Researcher: The target is an AAA-ATPase-like domain-containing protein from Bacillota.

Target sequence: MLKYAKSIPFNMIHVCIDEYDHFQMKGYAYNNTIESPIEFFDIHEIILRFEEVFNKNGNPLSSHLSRSFMKQEAVGRYQNKPEVLCDWETIAKKRGKITDFDIVVQSRRQATWQGSLFFDGQEIVFQDVLEMIKIIDKKMNELLKKS

Starting minibinder: GAKEKAKKIIKRNYKFTIEYIENKEGVDDEIKEIIKEIIKIIFEIIEALLDKIDDDDDDDEEIERLNLLFKIMLMFVAMFNLRKIADDIDDDDN

Modeller: All structures and outcomes here are computed predictions, not assay measurements.

Researcher: Is a binder with serine in place of Thr17, lysine in place of Asn23 and arginine in place of Glu64 an upgrade?

Modeller: No, more of a predicted sidegrade, so the start remains the baseline. Position 17 still only grazes target His44, and 23 makes no lasting contact. Despite the charge reversal, Arg64 lies against target His22 and Phe23 as glutamate does.

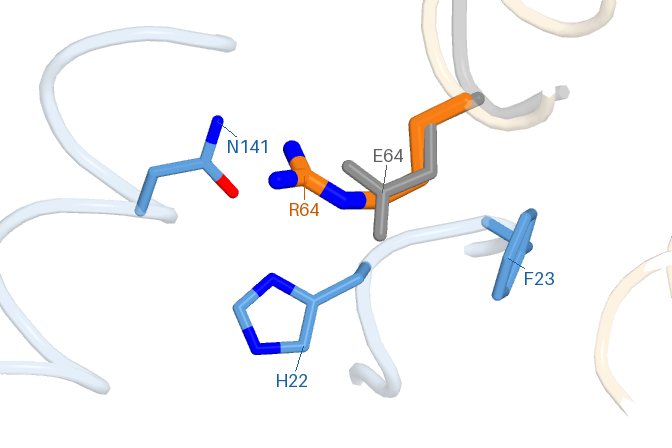
Arginine in place of Glu64 near target His22, Phe23 and Asn141, with the old side chain gray, the new orange and target residues blue. In every panel, a dashed line is a polar contact in that particular model; the description keeps to bonds found in a majority of the models.

Researcher: Would you keep or drop a variant with lysine in place of Glu4 and methionine in place of Ile72?

Modeller: Keep it as the baseline; predicted binding improves. Position 4 stays off the interface. In the third helix, Ile72 meets target Leu130 and Ile133, while Met72 meets Leu130 and Lys134. Binder Leu68 and Met75 also pick up target Asp137 and Leu48. Flexible methionine may let this helix settle better, though neither swap appears alone.

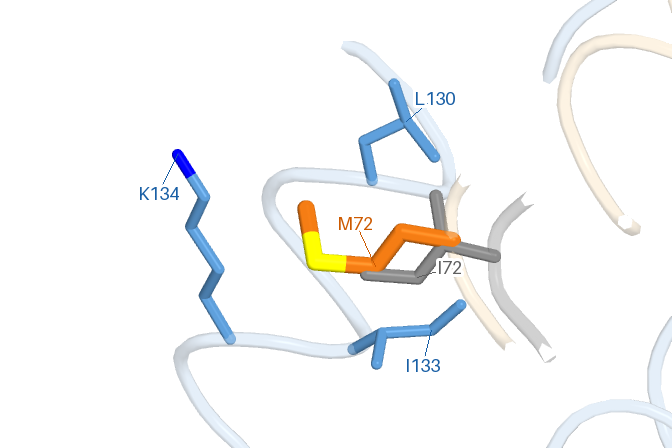
Methionine in place of Ile72, with target Leu130, Ile133 and Lys134.

Researcher: If I introduce arginine in place of Glu64, isoleucine in place of Ala78 and leucine in place of Met79, does binding go down?

Modeller: No, it is predicted to go up, and all three swaps join the baseline. Ile78 rests on target Leu48, which alanine hardly reaches, plausibly burying more hydrophobic surface. Leu79 keeps target Glu51 and Val129 but gives up Ile47, Thr112 and Trp113. Position 64 keeps its partners.

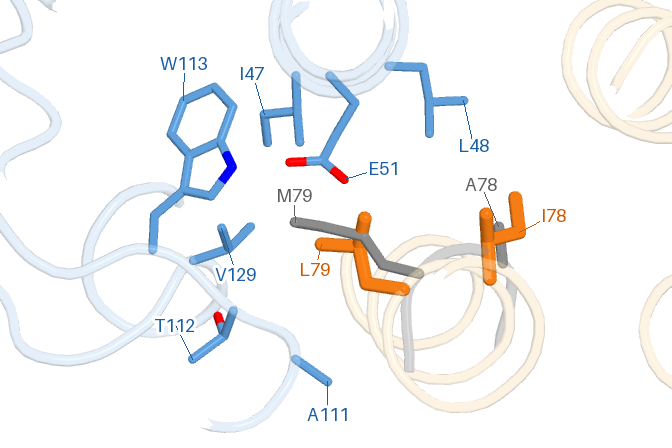
Leucine in place of Met79 and isoleucine in place of Ala78, with target Ile47, Leu48, Glu51 and Val129.

Researcher: Is phenylalanine in place of Asn67, with glutamine in place of Met75, a favourable change?

Modeller: No, unfavourable in the predictions. Phe67 still touches target Phe23 but cannot make asparagine's hydrogen bond to its backbone. Gln75 bonds to the backbone of target His44, yet loses Leu48 and puts a polar amide beside Ile47 and Ile133. Either swap could be responsible.

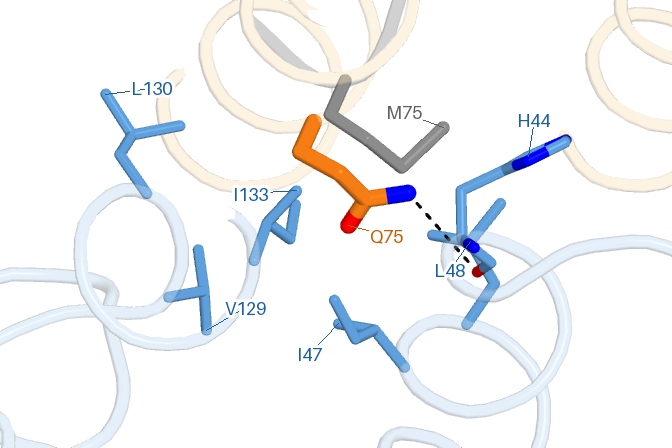
Glutamine in place of Met75, with target His44, Ile47, Leu48 and Ile133.

Researcher: Could those same two swaps, plus histidine in place of Phe80, cost the binder some grip?

Modeller: Yes, the modelled grip loosens against the baseline. Position 80 only skims target Ala111 with either ring. Gln75 now also bonds to the side chain of target His44, but that apparently doesn't offset losing Leu48 and the bond from binder Asn67.

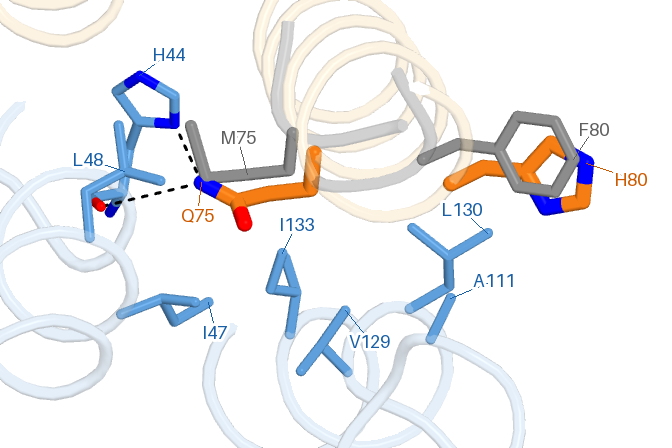
Glutamine in place of Met75 and histidine in place of Phe80, with target His44, Leu48 and Ala111.

Researcher: Is tryptophan in place of Arg12, asparagine in place of Arg64 and tyrosine in place of Asp91 an upgrade?

Modeller: No, a large predicted downgrade. In the first helix, Trp12 keeps arginine's contact with target Phe41 but has no charge to pair with Glu45. That lost salt bridge is the likeliest cause, since 64 keeps its neighbours and 91 stays clear of the target.

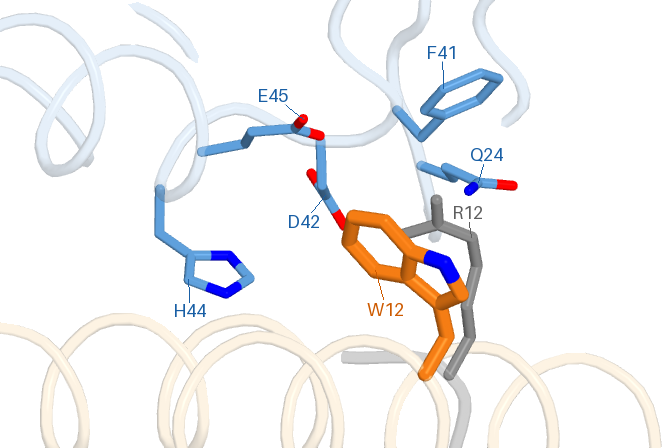
Tryptophan in place of Arg12, with target Phe41 and Glu45.

Researcher: Would you keep glycine in place of Arg64, isoleucine in place of Leu68 and serine in place of Arg83?

Modeller: Drop them; predicted binding suffers. Short Ser83 retains target Ala111 but loses the salt bridge to Glu51 and the backbone bonds to Arg108 and Thr112. Gly64 all but leaves target His22 and Phe23, and glycine tends to destabilise helices. Ile68 adds target Ile133, but binder Met75 loses it.

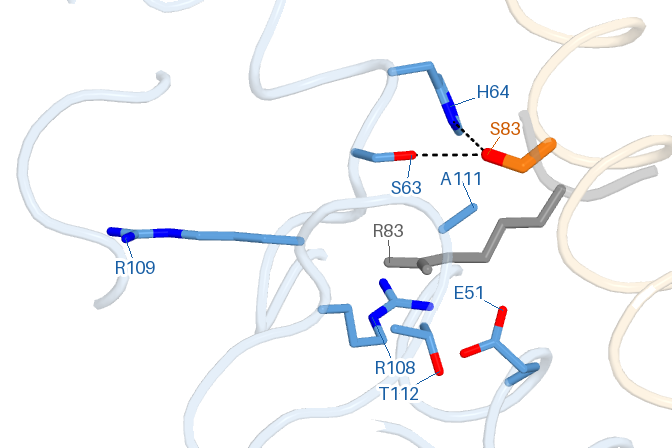
Serine in place of Arg83, with target Glu51, Arg108, Ala111 and Thr112.

Researcher: If I introduce glutamate in place of Asn13, leucine in place of Tyr20 and glutamine in place of Met72, does binding go down?

Modeller: Yes, it drops sharply in the predictions. Glu13 replaces a hydrogen bond to target Asp42 with a nearby like charge. Leu20 keeps target Leu48 but loses tyrosine's bond to Glu52. Gln72 bonds to the backbone of target Leu130 while leaving Ile133 and Lys134. All three could contribute.

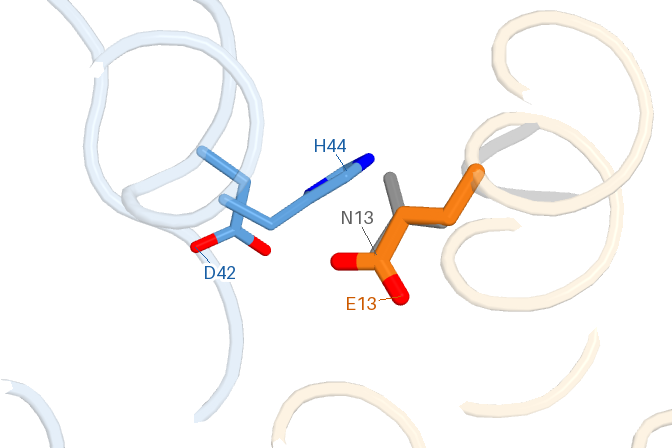
Glutamate in place of Asn13, with target Asp42 and His44.

Researcher: Is it favourable to put tyrosine in place of Phe16, tyrosine in place of Asn67 and phenylalanine in place of Ile78?

Modeller: No, predicted to be strongly unfavourable. Tyr16 trades target Arg49 for Leu48, where Phe78 also sits, so the rings may crowd that patch. Tyr67 gains a hydrogen bond to target Asp42, but both it and binder Lys71 lose theirs to the backbone of target Phe23.

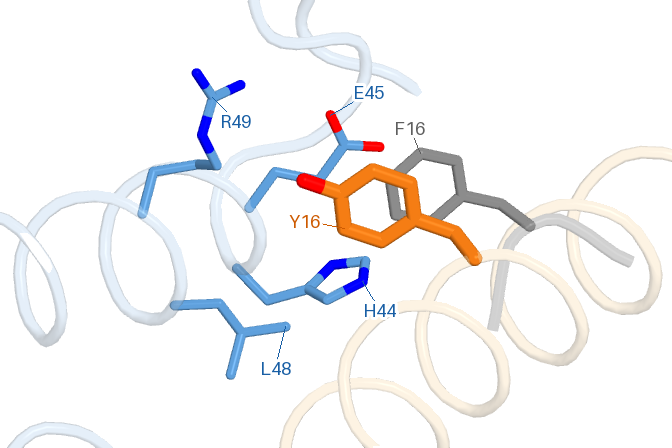
Tyrosine in place of Phe16, with target Glu45, Leu48 and Arg49.

Researcher: Could valine in place of Leu79 and tyrosine in place of Arg83 cost some grip?

Modeller: No, the computed grip stays about the same, as does the baseline. Val79 moves from target Glu51 and Val129 to Ala111. Tyr83 leans on Glu51 without arginine's salt bridge or backbone bonds, but also avoids the like charge of target Arg108. New contacts may compensate: binder Arg64 with target Asp137, and binder Phe76 with target Leu130.

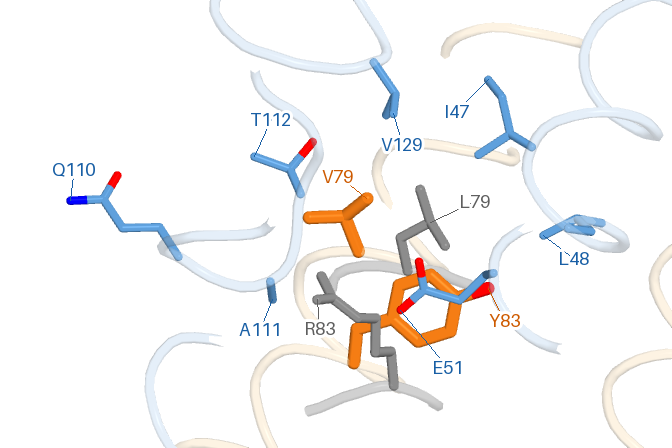
Tyrosine in place of Arg83 and valine in place of Leu79, with target Glu51, Ala111 and Val129.

Researcher: Is glutamine in place of Asn13, with phenylalanine in place of Tyr20, an upgrade?

Modeller: No, a steep downgrade, as modelled. Gln13, one carbon longer, still touches target His44 but misses the hydrogen bond to Asp42. Phe20 still meets target Leu48 and Glu52 but lacks the hydroxyl that bonds to Glu52. Precise polar geometry seems to matter at one or both positions.

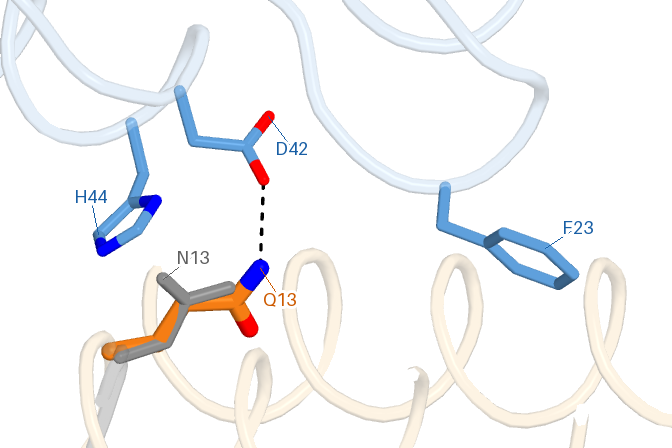
Glutamine in place of Asn13, with target Phe23, Asp42 and His44.

Researcher: Would you keep lysine in place of Ala6, glutamate in place of Ile9 and alanine in place of Leu68?

Modeller: Drop them; predicted binding suffers badly. Lys6 and Glu9 still touch target Phe23, and Glu9 adds a bond to Gln24, but charges probably suit that ring less than hydrocarbon does. Ala68 no longer reaches target Asp137. The binder also shifts position, and its Lys71 loses the backbone bond to target Phe23.

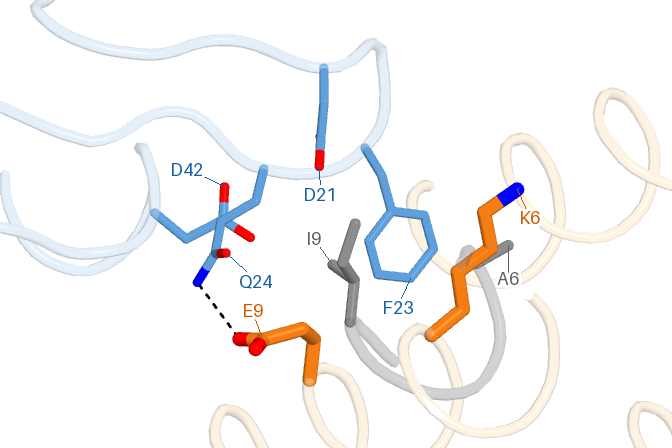
Glutamate in place of Ile9 and lysine in place of Ala6, with target Phe23 and Gln24.

Researcher: If I introduce leucine in place of Asn13, phenylalanine in place of Asn67 and glutamate in place of Arg83, does binding go down?

Modeller: Yes, it is expected to fall a long way. Leu13 cannot hydrogen-bond to target Asp42, nor Phe67 to the backbone of target Phe23. Glu83 leaves target Glu51, now a like charge, and bonds to target Ser63 and His64 instead. Those new bonds apparently don't cover the losses.

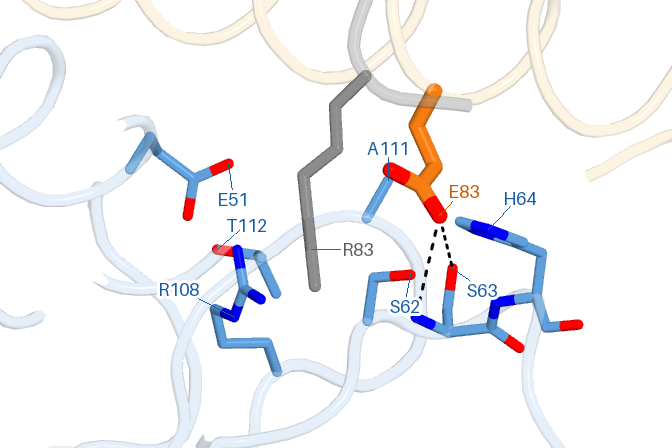
Glutamate in place of Arg83, with target Glu51, Ser63 and His64.

Researcher: Is valine in place of Ala6, serine in place of Thr17 and histidine in place of Phe80 favourable?

Modeller: Yes, favourable by prediction, and this becomes the baseline. Val6 offers target Phe23 more hydrophobic surface than alanine does, a plausible but unisolated cause. Ser17 and His80 remain marginal, by target His44 and Ala111. Binder Arg64 gains a salt bridge to target Asp137, but that also appears in losing variants.

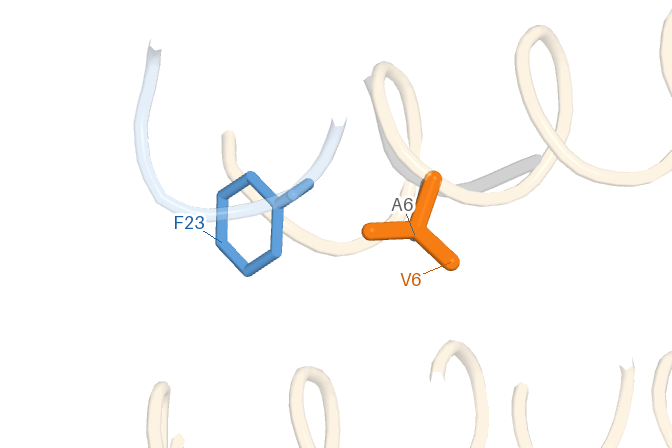
Valine in place of Ala6, with target Phe23.

Researcher: Could arginine in place of Lys5, leucine in place of Ile9 and isoleucine in place of Leu68 cost some grip?

Modeller: No, the predicted grip holds, and the baseline stands. Arg5 preserves the salt bridge to target Asp21 and adds a bond to Gln24. Leu9 stays on target Phe23 and Gln24, and Ile68 on Asp137. Each swap conserves its chemistry, which may explain the tolerance.

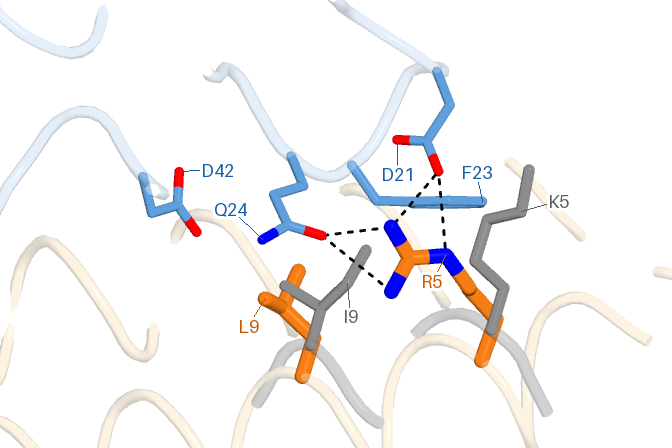
Arginine in place of Lys5 and leucine in place of Ile9, with target Asp21, Phe23 and Gln24.

Researcher: Which design is best overall?

Modeller: The current baseline, predicted to bind far better than the start, with a confidently modelled interface. It carries Lys4, Val6, Ser17, Arg64, Met72, Ile78, Leu79 and His80.

Final sequence: GAKKKVKKIIKRNYKFSIEYIENKEGVDDEIKEIIKEIIKIIFEIIEALLDKIDDDDDDDEEIRRLNLLFKMMLMFVILHNLRKIADDIDDDDN

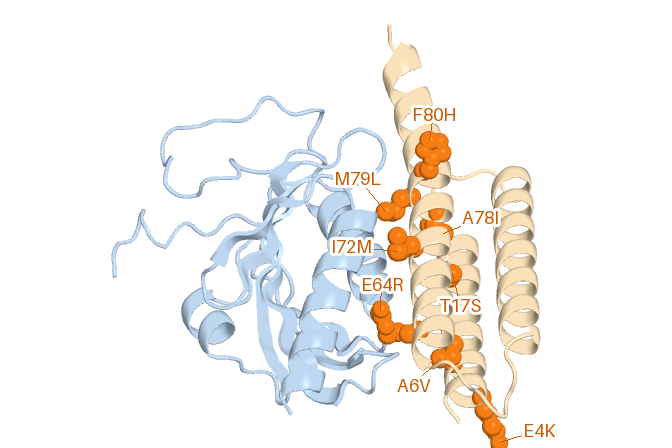
The final complex, target pale blue and binder pale orange, with side chains that differ from the start as orange spheres.

Researcher: What does this target want from a binder?

Modeller: The predictions favor hydrophobic side chains at binder positions 6 and 9, against target Phe23, and at 72, 75, 78 and 79, over target Ile47, Leu48, Val129, Leu130 and Ile133. They also favor keeping binder Phe16 and the polar anchors: lysine or arginine at 5 for target Asp21, Arg12 for Glu45, Asn13 for Asp42, Tyr20 for Glu52, and Asn67 and Lys71 for the Phe23 backbone.

Binder position 83 accepts arginine, or tyrosine alongside Val79, while serine and glutamate appear only in weaker predicted binders. Avoid charges at 6 and 9, glutamine at 72 or 75, rings at 67, and replacing Asn13 or Tyr20. Because the swaps come in groups, each single-position preference is an inference.